The target is the phosphocarrier protein NPr from Alphaproteobacteria.

Target sequence: MPTRRFEIVNEKGLHARASARFVETVELFDARARVARDGLVAEGDSLMGLLMLTASRGTTIEVEASGAEAEAMLDALGELIATRFGEEM

Starting nanobody, numbered sequentially along its chain: ELQLVESGGGLVQAGGSLTVSCAASGFTISSYLDHWSRQAPGKERELVATITRRGRPAYADTVKGRFTISRDNAKNTLYLQMNSLKPEDTAMYYCARMQPDSPDGFYWGQGTQVTVSG

In silico complex, binder last:
Amino acid sequence: MPTRRFEIVNEKGLHARASARFVETVELFDARARVARDGLVAEGDSLMGLLMLTASRGTTIEVEASGAEAEAMLDALGELIATRFGEEM
Amino acid sequence: ELQLVESGGGLVQAGGSLTVSCAASGFTISSYLDHWSRQAPGKERELVATITRRGRPAYADTVKGRFTISRDNAKNTLYLQMNSLKPEDTAMYYCARMQPDSPDGFYWGQGTQVTVSG
Repeated sequence: MPTRRFEIVNEKGLHARASARFVETVELFDARARVARDGLVAEGDSLMGLLMLTASRGTTIEVEASGAEAEAMLDALGELIATRFGEEM
Repeated sequence: ELQLVESGGGLVQAGGSLTVSCAASGFTISSYLDHWSRQAPGKERELVATITRRGRPAYADTVKGRFTISRDNAKNTLYLQMNSLKPEDTAMYYCARMQPDSPDGFYWGQGTQVTVSG
């Protein structure tokens, strides 16, 4: 199962809007994401779970993907995070 | 105009059940990530249940196994079925949909009060 590490770079981190964008992106693909930070784990399609990770700017999350489009999903998530979830800061 | 209107709140005995509804107009409820959140007096608003565009539900640990989120696409309505209610479930319940242009990322309804007496 492919796994990637992403650094959170937007000012507000993985807050409600960013987490909702993450979930939305995961759902574009025939794939599942399992997201981890410091021993906390969330499903990538769970807004509640992602918020519980408390991933602020400068933290690293680990995303383990499975399914037919796992690599494509990881590529899209990487782009989303690198572009600050569409936030200017 | 976009509207989310909650209804069905009220007073219920501990251990009882209640369904709250959220009627959407001006948009299709199933085209968004939607959620129910609640706010008790003196507390911050907290997420209770979410449902994704594809219909995958998720729940706060405090309500898991007791609450069910659902949508009826024909009625353009979001629901929260609440079973085994406890006094700590007393709160104003709000429905919301994803709204990227808003400050907190969501468009909110006005809320419906649920009061659970013990």

All structures and binding outcomes here are computed predictions, not measurements.

The binder's R54, in CDR2, hydrogen-bonds with target E27, while the backbone of P100, in CDR3, bonds to target R17. Is R54M/P100I bad news for binding?

Yes, the prediction is far worse. No reliable pose emerges, possibly because the E27 contacts suffer, though either mutation could be responsible.

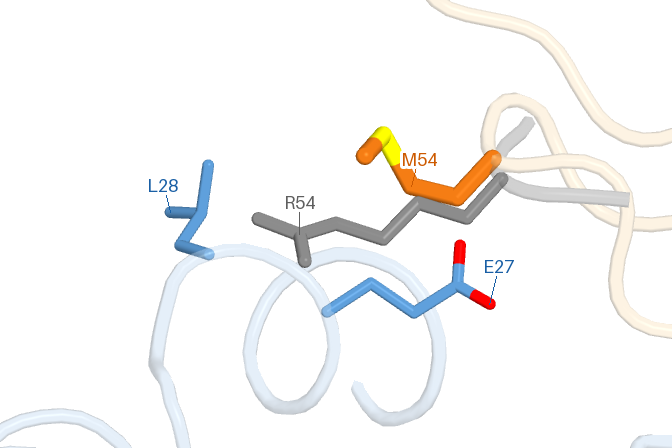
R54M beside target E27 and L28, with the old side chain gray, the new one orange and target residues blue. The close-ups each come from a single predicted structure, whose polar contacts are dashed; the discussion ignores those that don't recur across predictions.

Binder P57, in CDR2, has no consistent contact, and M98, in CDR3, rests against target A20, R21 and E24. How does P57I/M98F affect affinity?

Predicted affinity rises greatly, and this candidate becomes the parent sequence. F98 meets the same helical residues, and binder S102 gains a backbone hydrogen bond to target R17. The ring may cover the helix better, but neither mutation is tested alone.

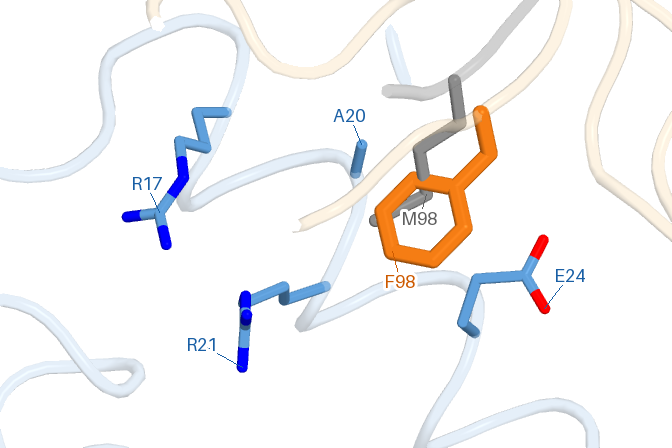
M98F with target R17, A20, R21 and E24.

Binder F106, in CDR3, lightly touches target A16, A20 and L47. Does F106M sacrifice binding strength?

Yes, predicted strength falls sharply. M106 only grazes A20, and binder P100 and S102 lose their bonds to target R17. The ring may help position the loop.

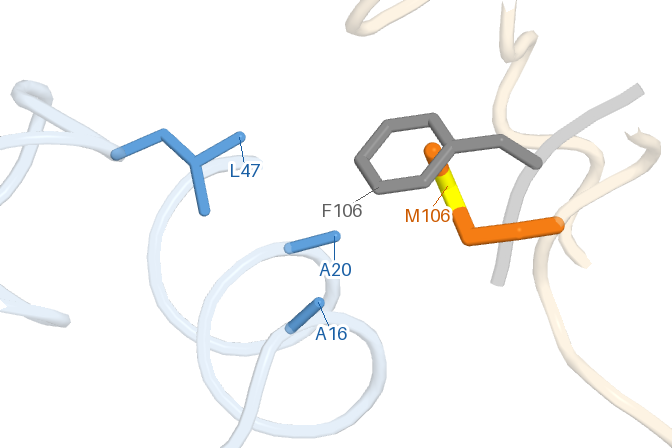
F106M with target A16, A20 and L47.

Binder L33, in CDR1, contacts target A20 and makes a backbone bond to E24, while Y59, in CDR2, brushes target M48. Is L33I/Y59D bad news for binding?

No, the prediction is about the same, and the parent sequence stays. I33 contacts target A20, V23 and E24, and D59 still brushes M48. Isoleucine plausibly preserves the hydrophobic bulk.

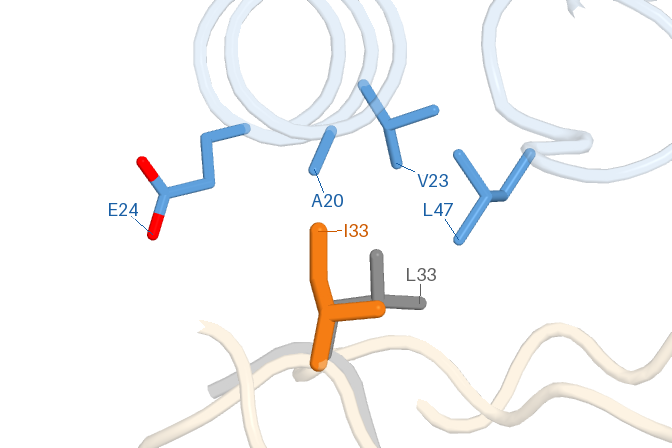
L33I with target A20, V23, E24 and L47.

Binder R53, in CDR2, bonds to target E27 through its backbone. What does R53Y do to affinity?

Predicted affinity increases, and R53Y joins the parent sequence. Tyrosine keeps the backbone bond and lies against target E24, so added contact with the helix probably explains the gain.

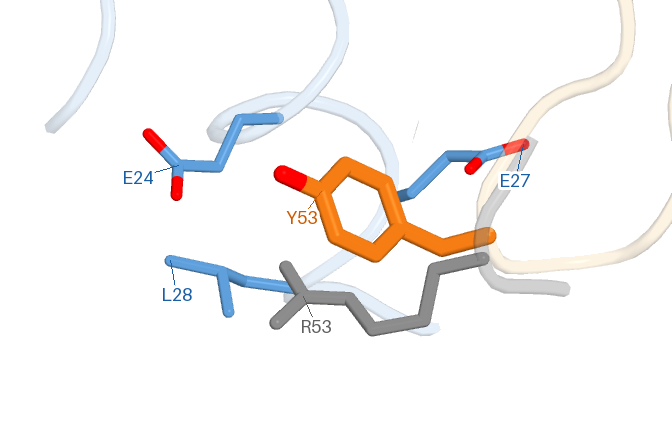
R53Y with target E24, E27 and L28.

Binder T52, in CDR2, sits against target V23 and E27 and hydrogen-bonds to the latter. Does T52Y cost binding strength?

Yes, the predicted loss is large, and the binder cannot be placed reliably. Tyrosine is probably too big for this spot.

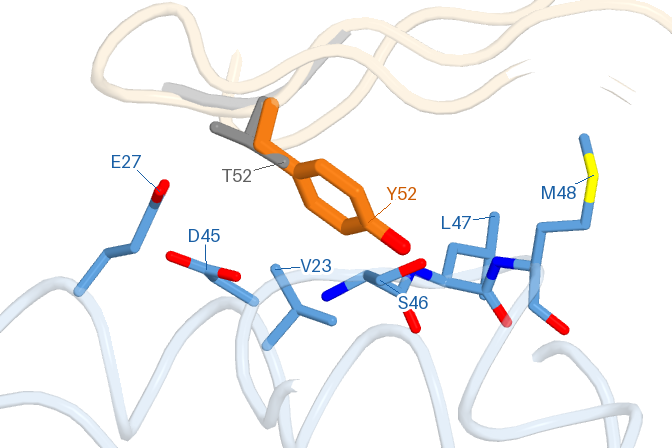
T52Y laid onto the parent's pose, with target V23, E27 and D45 to M48.

Binder T50, in CDR2, contacts target L47, while T52 meets target V23 and E27. Is T50F/T52N bad news for binding?

Yes, this candidate is predicted to be far worse, with no dependable pose. Phenylalanine may crowd target L47, or asparagine may fail to reproduce threonine's fit.

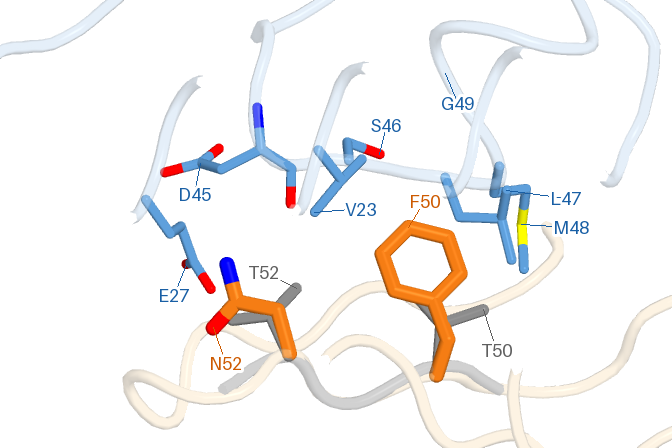
T50F/T52N laid onto the parent's pose, with target V23, E27 and D45 to G49.

Binder A58, in CDR2, skims target S46 and M48, and D104, in CDR3, skims target R17. How does A58M/D104W affect affinity?

Predicted affinity drops steeply, and the pose becomes uncertain. Both mutations add bulk, but such light original contacts do not explain the loss.

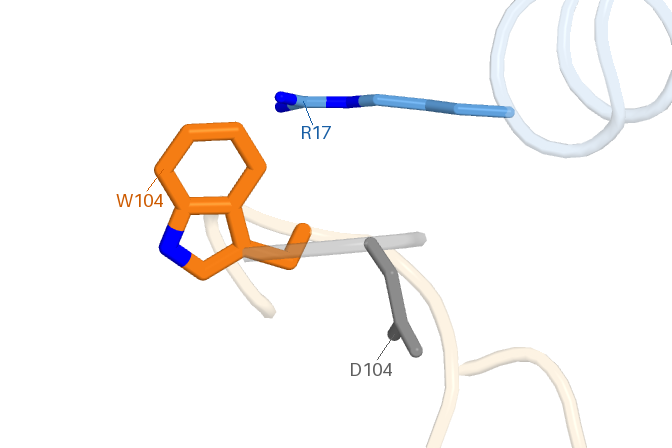
D104W laid onto the parent's pose, with target R17.

Binder T52 hydrogen-bonds to the target's acidic E27, beside V23. Does T52R sacrifice binding strength?

Yes, modelled binding is far weaker, with no convincing pose. Arginine's charge complements glutamate, but, as with tyrosine, fit seems to be the obstacle.

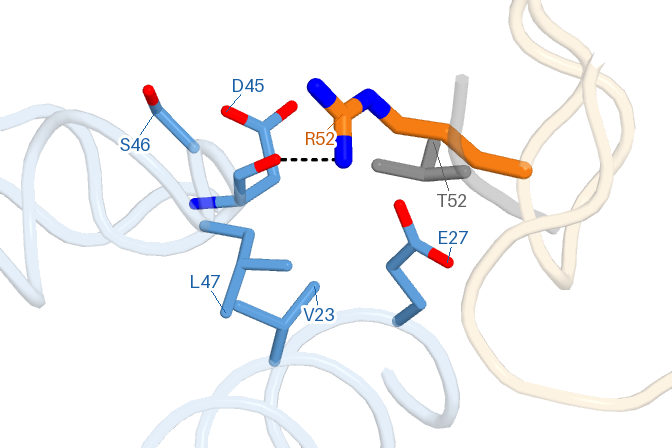
T52R with target V23, E27 and D45 to L47.

Binder G105, in CDR3, just reaches target R17. Is G105Q bad news for binding?

Yes, the prediction worsens greatly. Q105 grazes target R17 and R21, binder P100 loses its bond to R17, and binder L33 shifts from target V23 to L47. The loop's shape may depend on glycine's flexibility.

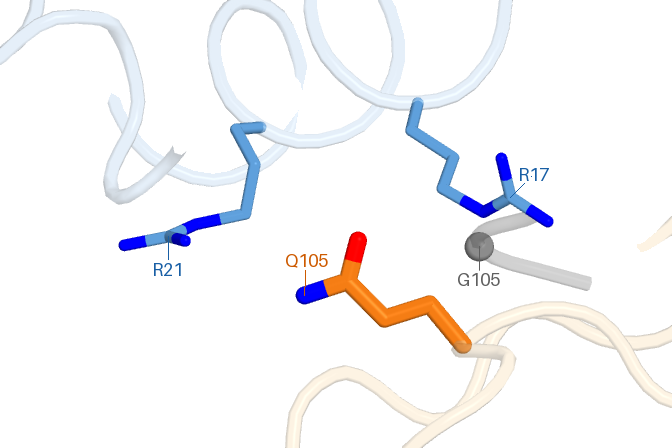
G105Q with target R17 and R21.

Binder L33 now rests against target A20 and V23. What does L33G do to affinity?

Expected affinity falls sharply, and no trustworthy pose remains. Removing the side chain probably leaves this hydrophobic patch of helix uncovered.

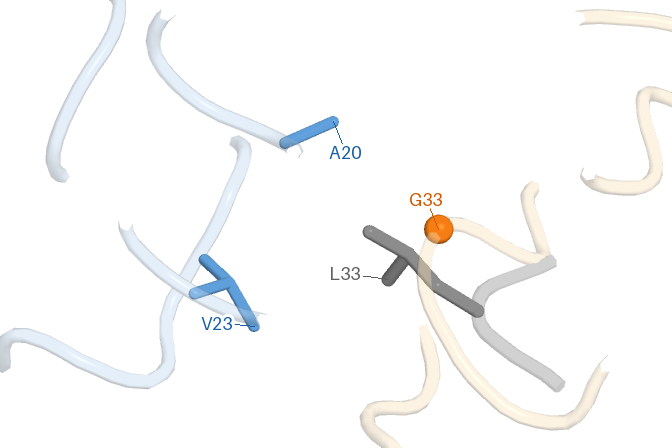
L33G laid onto the parent's pose, with target A20 and V23.

Binder R56, in CDR2, forms a salt bridge with target D45 but lies near the target's similarly charged R32. Does R56W cost binding strength?

Yes, much predicted strength is lost, and the binder's placement is unclear. The salt bridge may outweigh any repulsion from R32, and tryptophan may also fit poorly.

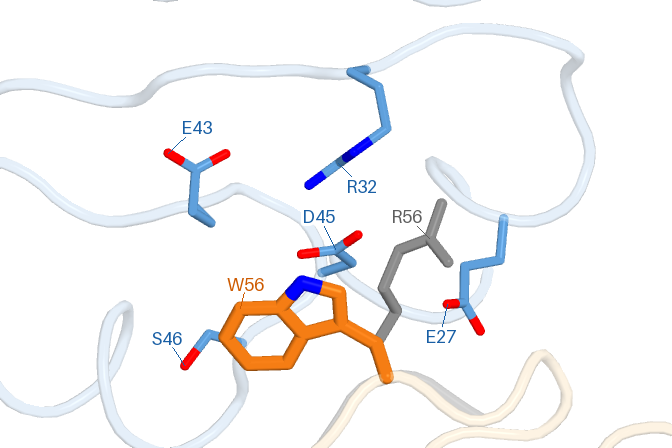
R56W laid onto the parent's pose, with target R32, E43 and D45.

In the current parent sequence, F106 lies against target A16, A20 and L47. Is F106E bad news for binding?

Yes, predicted binding is far worse. E106 has no lasting contact, and binder P100 loses its bond to target R17, despite gains at binder Y53 and F98. A charged group probably suits this nonpolar patch poorly.

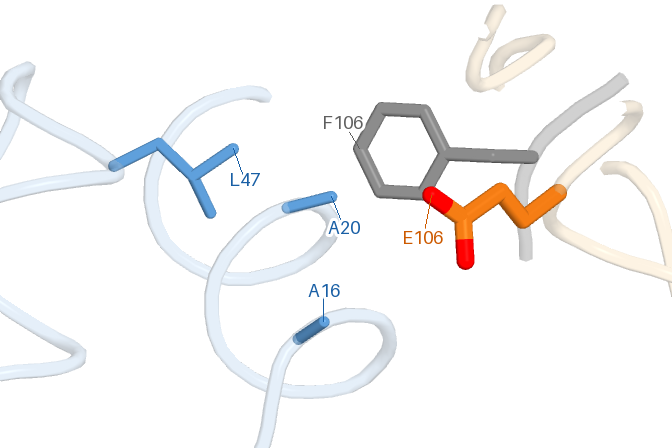
F106E with target A16, A20 and L47.

Binder R54 hydrogen-bonds to the backbone of target E27 and F29, while Y59 brushes target M48. How does R54V/Y59V affect affinity?

Computed affinity decreases greatly, with no reliable pose. Valine's side chain cannot make arginine's hydrogen bonds, and position 59 accepted aspartate earlier, so R54V is the likelier cause, although it is not isolated.

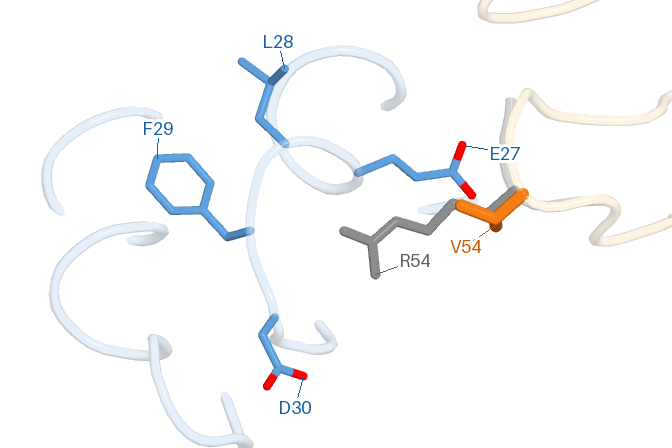
R54V laid onto the parent's pose, with target E27 to D30.

Binder L33 covers target A20 and V23, and R56 pairs with target D45. Does L33T/R56N sacrifice binding strength?

Yes, the predicted sacrifice is large, and the pose is unresolved. Reduced hydrophobic bulk, the missing positive charge or both could be responsible.

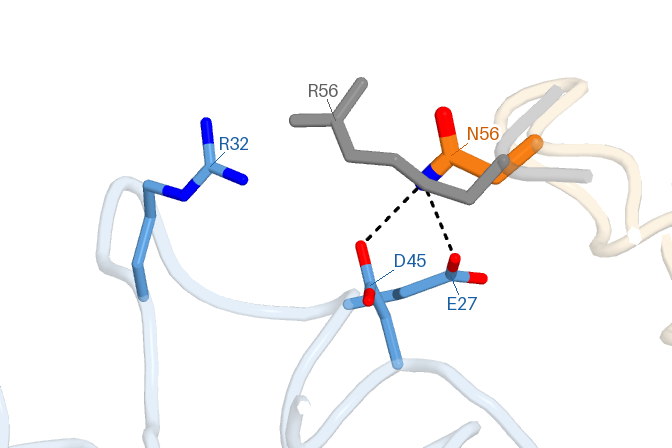
R56N with target E27, R32 and D45.

With binder L33 against target A20 and V23, is L33V bad news for binding?

Yes, the prediction is worse. V33 contacts target L47 instead. Given the results with isoleucine and glycine, valine seems too short to cover the original patch.

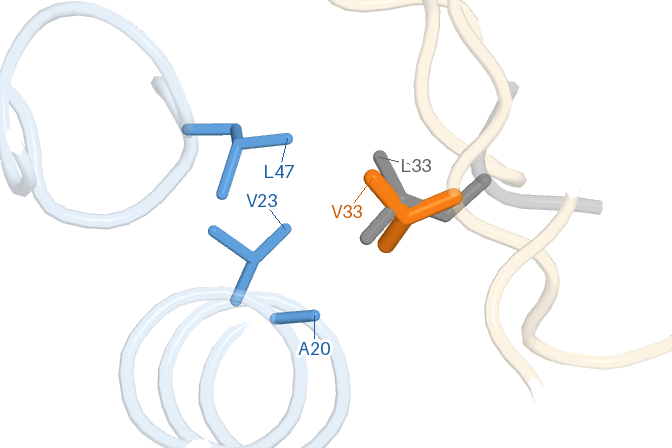
L33V with target A20, V23 and L47.

Binder A58 makes only glancing contact with target S46 and M48. What does A58D do to affinity?

Predicted affinity increases, and A58D enters the parent sequence. D58 hydrogen-bonds to S46, while binder R56 gains contact with target E43 and S46 and is no longer close to R32. The carboxylate probably anchors the target's loop and may help orient R56.

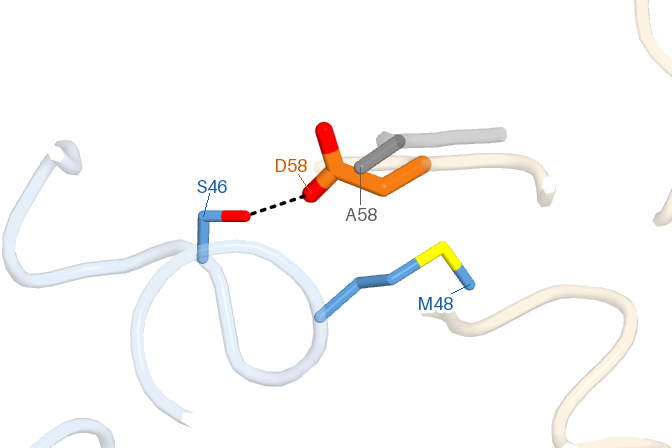
A58D with target S46 and M48.

Binder F106 now contacts target A16 and A20. Does F106L cost binding strength?

Yes, predicted strength declines. L106 only grazes target R17, and hydrogen bonds from binder P100 to target R17 and from binder R54 to target F29 disappear. As with methionine, hydrophobicity alone seems unable to replace the ring.

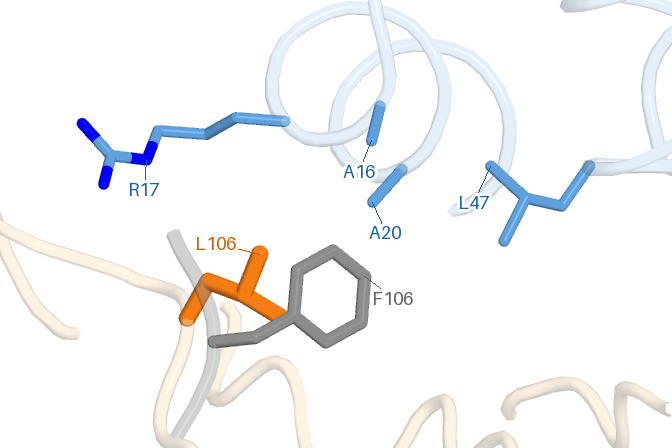
F106L with target A16, R17, A20 and L47.

The best candidate overall carries R53Y/P57I/A58D/M98F. It has a confidently modelled interface and is predicted to bind far better than the starting nanobody.

Final sequence: ELQLVESGGGLVQAGGSLTVSCAASGFTISSYLDHWSRQAPGKERELVATITYRGRIDYADTVKGRFTISRDNAKNTLYLQMNSLKPEDTAMYYCARFQPDSPDGFYWGQGTQVTVSG

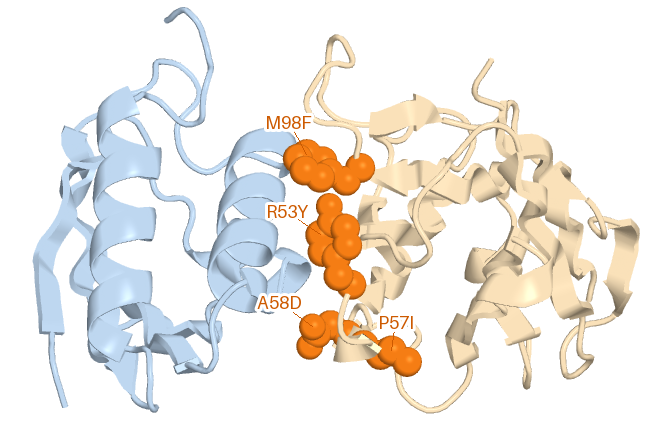
The final complex, with the target pale blue, the binder pale orange and side chains that differ from the start as orange spheres.

Along the target's helix from A16 to E24, the predictions favor hydrophobic and aromatic binder side chains: leucine or perhaps isoleucine at 33, tyrosine at 53, and phenylalanine at 106 and 98, the last tested only together with I57. Around target E27, they favor a compact threonine at binder position 52 and, on evidence from paired mutations, arginine at 54. At the target's loop, they favor binder R56 for a salt bridge to D45 and binder D58 for a hydrogen bond to S46.

The predictions argue against large side chains at binder position 52, shorter ones at 33, replacing R54 or R56, putting glutamine in place of G105, or removing the ring at 106. They also favor keeping the backbone bond from binder P100 to target R17, which disappears in several of the poorer candidates.